# Substitutions in a minibinder against UPF0102 protein A2017_06970

The target is the bacterial UPF0102 protein A2017_06970.

Target sequence: MRLPSRANKPLGFAGEQAAADFLQQQGYRVVATNFYARHGEIDIIAEDQNTRIFVEVKTRSREYFASSCVITYKKQQSIIKAALEYNYKTKWPRNKNTRFDVALVNPIGVSFAIRYIPNAFSVTTEAII

Starting binder sequence: MVYLDMRPASKNSIRIVVYDAETGEKLDVLQLYYNPEEPTEELADSLIEFLREDGYVPISREEVVRLLRERKEEIRRR

All structures and binding outcomes here are computed predictions, not measurements.

## Mutant 1: Leu30→Gln

In the starting binder, Leu30 sits on the third strand and rests against target Arg115. Swap in glutamine and the design ends up a stronger predicted binder.

Gln30 hydrogen-bonds to target Asn106, and binder Asp54 gains a salt bridge to target Arg60. An amide probably suits this polar patch better than a hydrocarbon. This mutant becomes the reference, the best design so far, on which new mutants are built and judged.

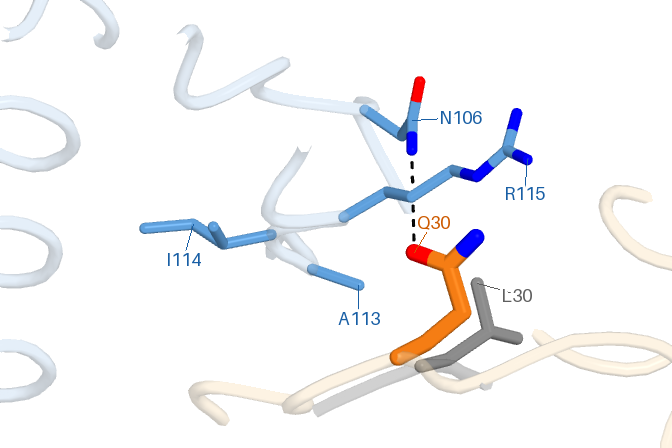
Leu30→Gln, with the old side chain gray, the new one orange, and target Asn106, Ala113, Ile114 and Arg115 blue. Each close-up shows one of several predicted models, with close polar atoms joined by dashes; the discussion ignores those that don't recur across predictions.

## Mutant 2: Asn35→Ser + Leu47→Gln

The backbone of loop residue Asn35 hydrogen-bonds to target Ser111, while Leu47, on the first helix, grazes target Ile108. These substitutions render the binder far less sticky in the prediction, so the reference stays.

Ser35 keeps the backbone bond, but binder Leu32 loses target Ile108. A reshaped loop or a polar group beside that isoleucine could be responsible.

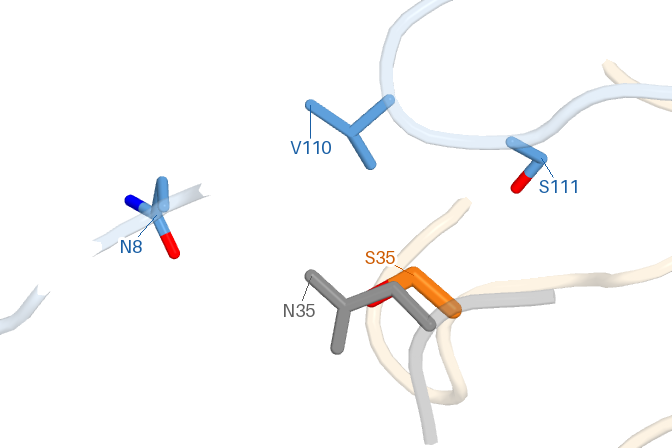
Asn35→Ser with target Asn8, Val110 and Ser111.

## Mutant 3: Asn35→Phe

Here Asn35, the partner of target Ser111, changes alone. The substitution seems to hurt predicted binding badly and is dropped.

Phe35 only brushes Ser111, without the backbone bond, and binder Tyr33 shifts away from target Ala18 and Phe112. The loop likely fits best with asparagine, and the ring may displace the adjoining strand.

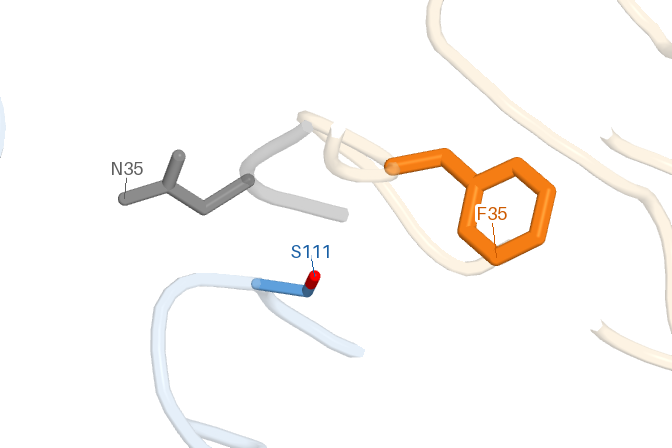
Asn35→Phe beside target Ser111, with the old binder overlaid on the new pose.

## Mutant 4: Ser46→Arg + Asp54→Glu + Glu63→Asp + Lys72→Arg

On the first helix, Ser46 touches target Ile108 and Asp54 pairs with target Arg60. Glu63 and Lys72, on the second, make no lasting contact. Swap in all four and predicted binding ends up weaker, leaving the reference unchanged.

Arg46 meets target Ile108 and Gly109, and Glu54 bridges target Arg60 and Arg115. However, binder Gln30 and Leu32 lose their partners. Bulky Arg46 may shift the fit, though it is not tested alone.

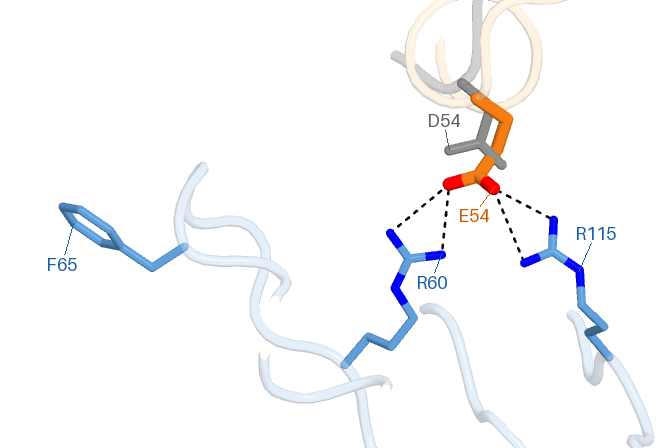
Asp54→Glu with target Arg60, Phe65 and Arg115.

## Mutant 5: Asp28→Lys + Tyr33→Phe

On the third strand, Asp28 forms a salt bridge with target Arg115. Tyr33 lies against target Ala18, Phe112 and Ile114, pairing backbones with Phe112. The substitutions render the modelled binder much less sticky and are discarded.

No reliable bound arrangement emerges. Lysine facing arginine plausibly turns attraction into repulsion, but losing the tyrosine hydroxyl may also matter.

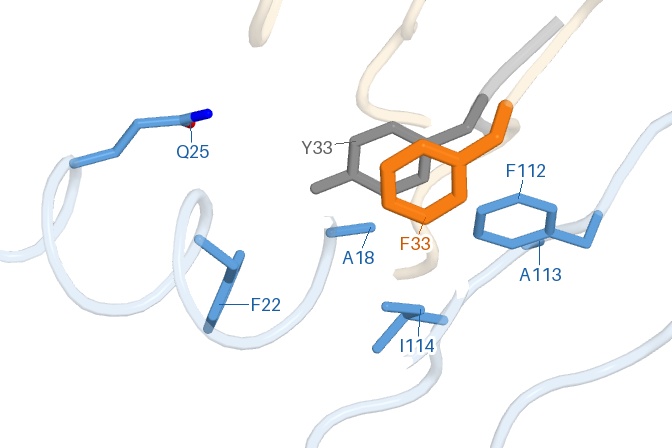
Tyr33→Phe overlaid on the reference pose, near target Ala18, Phe22, Phe112 and Ile114.

## Mutant 6: Gln30→Tyr + Gln31→Ile + Tyr34→Arg + Glu38→Met

Gln30 hydrogen-bonds to target Asn106. Its neighbor Gln31 touches target Phe22, hydrogen-bonds to Gln25 and pairs backbones with Ile114. In the binder's loop, Tyr34 grazes target Ser111, while Glu38 bonds to that serine and touches target Val110. This set seems to hurt predicted binding severely and is dropped.

The binder cannot be placed with confidence, perhaps because several hydrogen-bonding side chains disappear together.

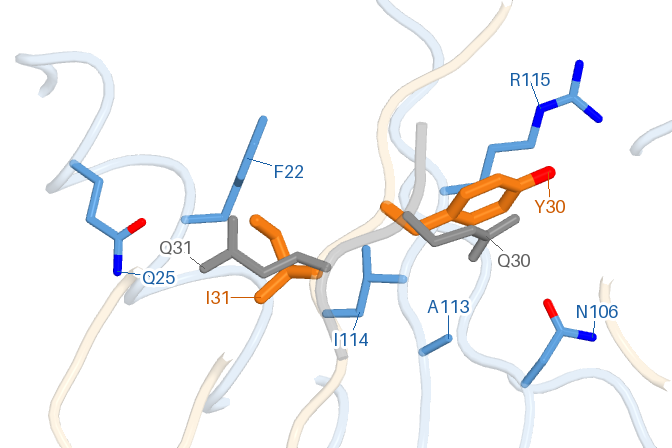
Gln31→Ile + Gln30→Tyr with target Phe22, Gln25, Asn106 and Ile114.

## Mutant 7: Tyr34→Pro + Asp54→Glu

Tyr34 makes only glancing contact with target Ser111, and Asp54 pairs with target Arg60. Swap in proline and glutamate and the design ends up a stronger predicted binder, becoming the reference.

Both contacts persist, and binder Asn35 now also rests on target Val110. Proline may steady the loop by restricting its backbone, or the longer glutamate may reach its partner more comfortably. Their contributions cannot be separated.

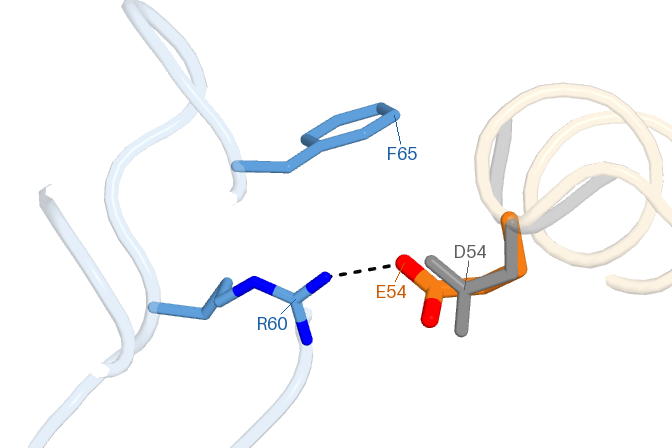
Asp54→Glu with target Arg60 and Phe65.

## Mutant 8: Tyr33→Arg + Leu43→Ile

Tyr33 covers target Ala18, Phe112 and Ile114, while Leu43, on the first helix, skims target Ile108 and Ser111. The pair renders the binder far less sticky by prediction and is rejected.

There is no dependable pose to inspect. A charge replacing a ring on a hydrophobic patch is the likelier cause, although branched isoleucine could also disturb the helix.

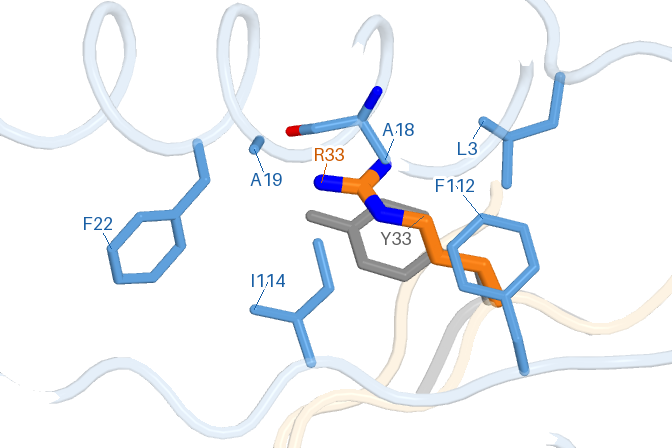
Tyr33→Arg overlaid on the reference pose, near target Ala18, Phe22, Phe112 and Ile114.

## Mutant 9: Pro8→Val + Val17→Thr + Tyr56→Arg + Leu67→Lys

These binder residues lie on the first strand, second strand, a loop and the second helix, respectively, and none consistently touches the target. The combination seems to help predicted binding, and all four substitutions enter the reference.

Binder Gln30 now nestles against target Ala113, Ile114 and Arg115. Yet Arg56 sits near that same arginine, which should be repulsive. The new residues' contacts do not explain the gain; an indirect effect, such as valine regularizing the first strand, is possible.

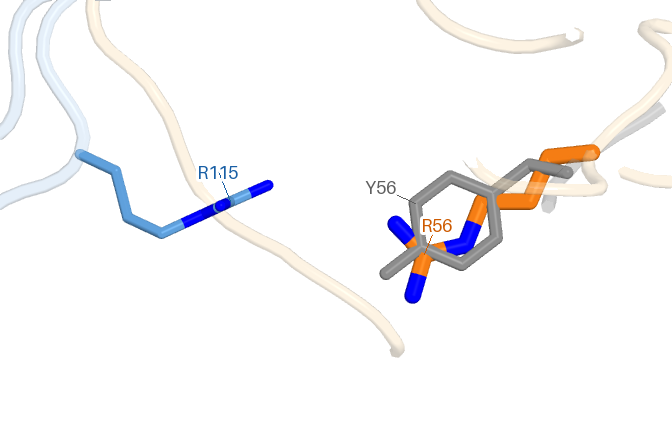
Tyr56→Arg with target Arg115.

## Mutant 10: Tyr33→Val + Glu53→Arg

Tyr33 spans target Ala18, Phe112 and Ile114, whereas Glu53, on the first helix, has no steady partner in the reference. Swap in both substitutions and computed binding ends up far weaker, so neither is kept.

Val33 retains the backbone bond, but its side chain reaches only Ala18, and binder Glu54 loses target Arg60. Valine is probably too small for the patch. Arg53, which brushes target Tyr64, may also add unwelcome positive charge.

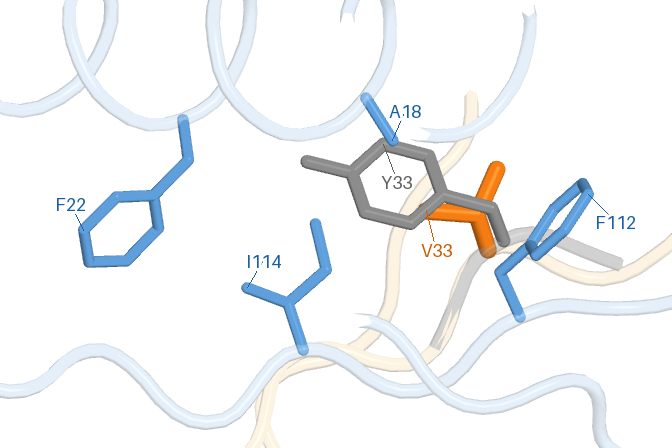
Tyr33→Val with target Ala18, Phe22, Phe112 and Ile114.

## Mutant 11: Leu43→Thr + Leu47→Glu

Both helix leucines lightly touch target Ile108, and Leu43 also skims target Ser111. Replacing them renders the modelled binder much less sticky, and the reference stands.

The prediction settles on no clear complex. Despite their faint contacts, the leucines may support the binder's core or keep the surroundings of Ile108 nonpolar.

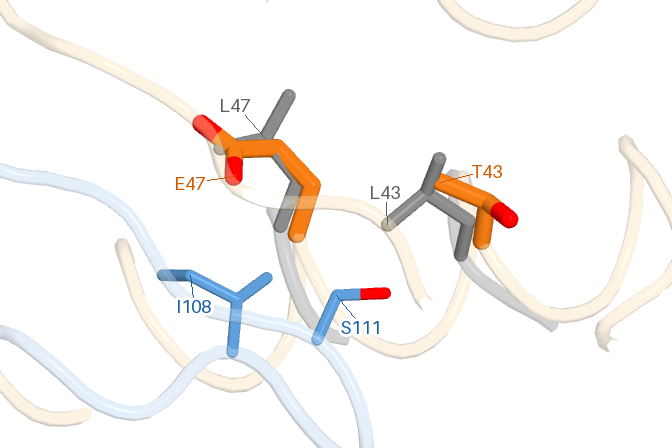
Leu43→Thr + Leu47→Glu overlaid on the reference pose, with target Ile108 and Ser111.

## Mutant 12: Leu4→Asp + Gln30→Leu + Ser46→Ala + Glu54→Asn

Leu4, on the first strand, has no regular target contact. Gln30 engages target Asn106 and Ala113 through Arg115, Ser46 touches target Ile108, and Glu54 bridges target Arg60 and Arg115. The set seems to hurt predicted binding greatly and is discarded.

Ala46 still meets Ile108, but Leu30 merely grazes target Ile114, and Asn54 trades the salt bridges for contact with target Tyr64. The lost polar interactions probably matter, consistent with mutant 1, and Asp4 might destabilize the fold.

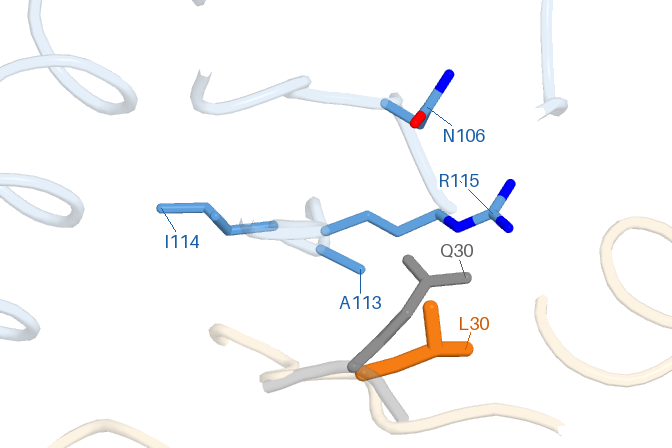
Gln30→Leu with target Asn106, Ala113, Ile114 and Arg115.

## Mutant 13: Val29→Thr + Glu53→Asp

Val29, on the third strand, brushes target Arg115, and Glu53 lacks a stable partner. Swap in this pair and the design is expected to bind about like the reference, which is retained.

Thr29 keeps the light contact, and Asp53 gains a salt bridge to target Arg62. That bridge may be too exposed to water to add much.

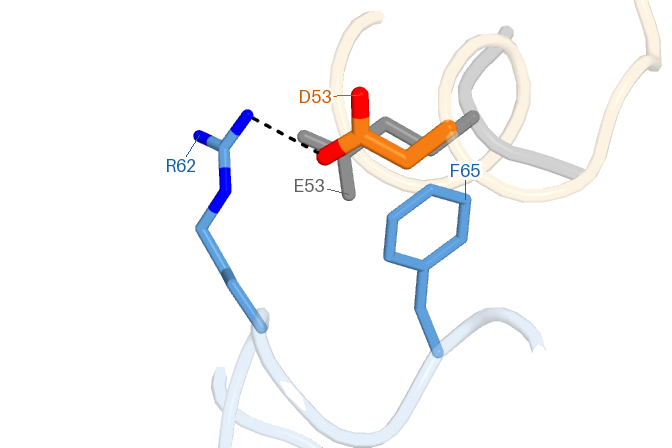
Glu53→Asp with target Arg62 and Phe65.

## Mutant 14: Ala9→Val + Gln30→Asn + Leu32→Gln + Glu54→Lys

Ala9, on the first strand, skims target Gln25. Gln30 bonds to target Asn106, Leu32 leans on target Ile108, and Glu54 pairs with target Arg60 and Arg115. The substitutions render the binder far less sticky in the prediction and are dropped.

Its placement becomes uncertain. Charge reversal beside the arginines, a shorter amide and the loss of hydrophobic packing are all plausible causes.

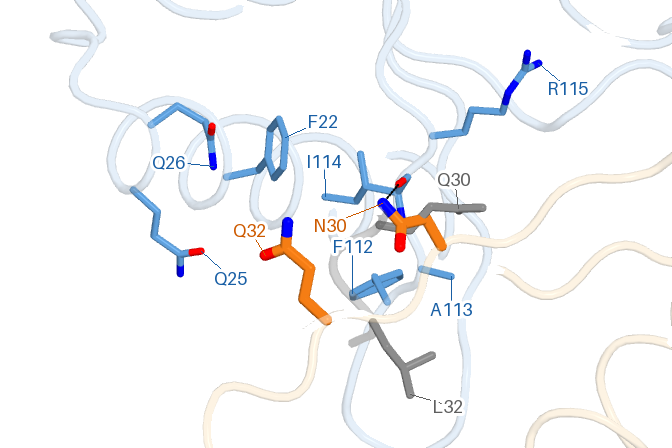
Gln30→Asn + Leu32→Gln with target Phe22, Gln25, Ile114 and Arg115.

## Mutant 15: Glu49→Leu

Glu49 sits on the first helix without a persistent target contact. Its substitution seems not to matter for predicted binding, and the reference stays.

Leu49 finds no partner either, suggesting that this position lies outside the working interface.

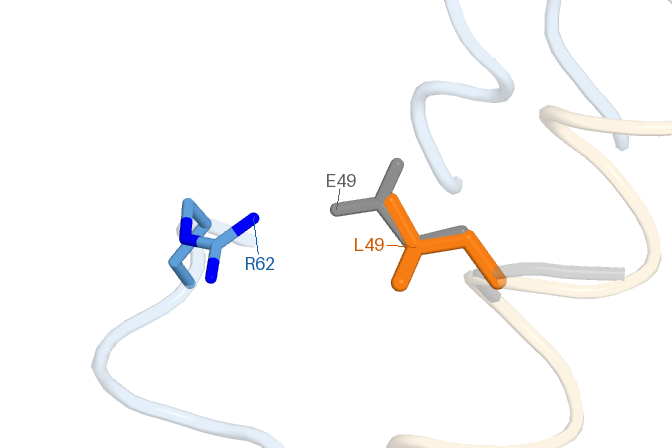
Glu49→Leu with target Arg62.

## Mutant 16: Gln31→Ile + Leu43→Tyr + Ser46→Phe + Phe50→Leu

Gln31 engages target Phe22, Gln25 and Ile114. On the binder's helix, Leu43 grazes target Ile108, Ser46 and Phe50 press against it, and Phe50 also meets target Asn106. Swap in all four and the design ends up a much weaker predicted binder, so none is kept.

No trustworthy pose results. New rings may crowd Ile108, and isoleucine cannot make glutamine's side-chain hydrogen bond.

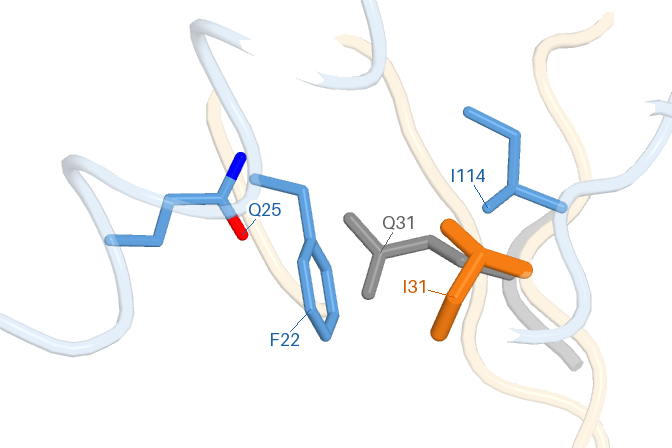
Gln31→Ile overlaid on the reference pose, with target Phe22, Gln25 and Ile114.

## Mutant 17: Phe50→Trp

Phe50 lies across target Asn106 and Ile108. Tryptophan renders the modelled binder less sticky and is not adopted.

Trp50 keeps Ile108 but loses Asn106, and binder Gln30 slips off target Ile114. The larger ring probably fits this space less well.

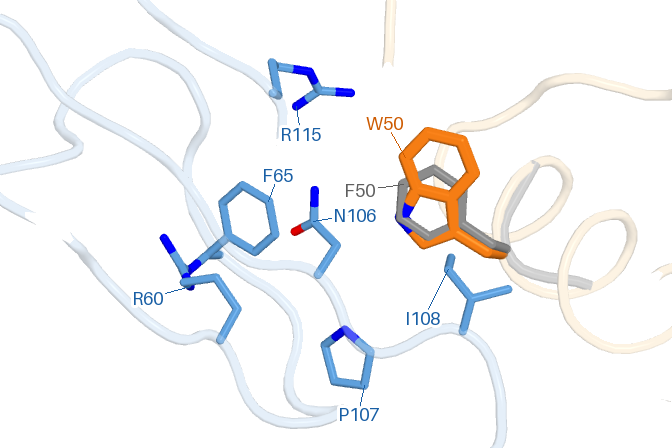
Phe50→Trp with target Arg60, Asn106, Pro107 and Ile108.

## Mutant 18: Asn35→Gln

Asn35 rests on target Val110 and bonds through its backbone to target Ser111. Lengthening it to glutamine seems to hurt predicted binding sharply, so asparagine stays.

Gln35 only skims Ser111, which now bonds to the backbone of binder Pro34. Binder Gln30 and Gln31 lose their hydrogen bonds to target Asn106 and Gln25. Since the amide is preserved, the loop's fit likely depends on side-chain length.

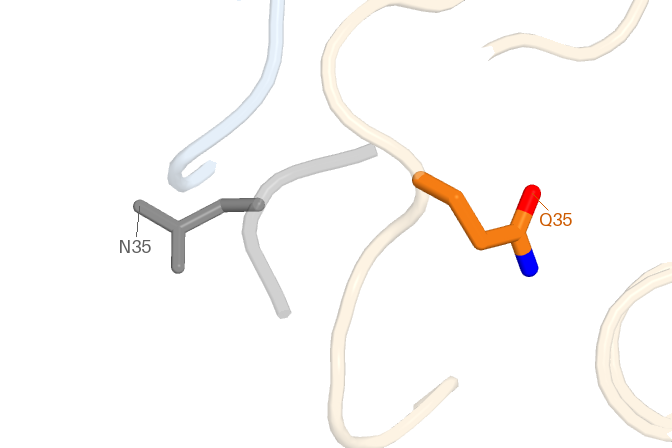
Asn35→Gln, with the old binder overlaid on the new pose.

## The resulting design

Mutant 9 is the best overall, with predicted binding far better than the start. It carries Pro8→Val + Val17→Thr + Leu30→Gln + Tyr34→Pro + Asp54→Glu + Tyr56→Arg + Leu67→Lys, and its interface is modelled with confidence.

Final sequence: MVYLDMRVASKNSIRITVYDAETGEKLDVQQLYPNPEEPTEELADSLIEFLREEGRVPISREEVVRKLRERKEEIRRR

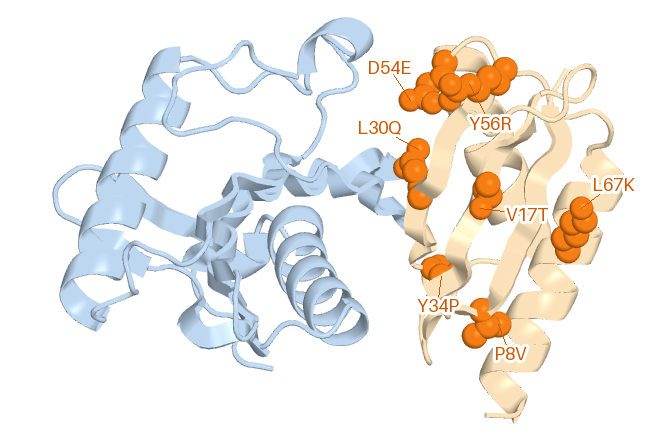
The final complex, with the target pale blue, the binder pale orange and side chains that differ from the start as orange spheres.

## What this target wants from a binder

The predictions favor a binder strand whose positions 31 and 33 pair backbones with target Ile114 and Phe112. Along it, they favor glutamine at 30 for target Asn106, the only gain traced to a single substitution. The best design also keeps Gln31 for target Phe22 and Gln25, and Tyr33 for the hydrophobic patch around target Phe112, though both were only changed alongside other positions.

Around target Ile108, the favored binder offers hydrophobic Leu32 and Phe50 and a small Ser46, backed by Leu43 and Leu47. Its loop presents Asn35 and Glu38 to target Val110 and Ser111, while acidic residues at 28 and 54 complement target Arg115 and Arg60.

The predictions most clearly disfavor enlarging binder Asn35 or Phe50. Combined substitutions also argue against replacing Tyr33, making the leucines near target Ile108 polar, or putting positive charge at binder positions 28 and 54. Extra salt bridges alone do not ensure better predicted binding.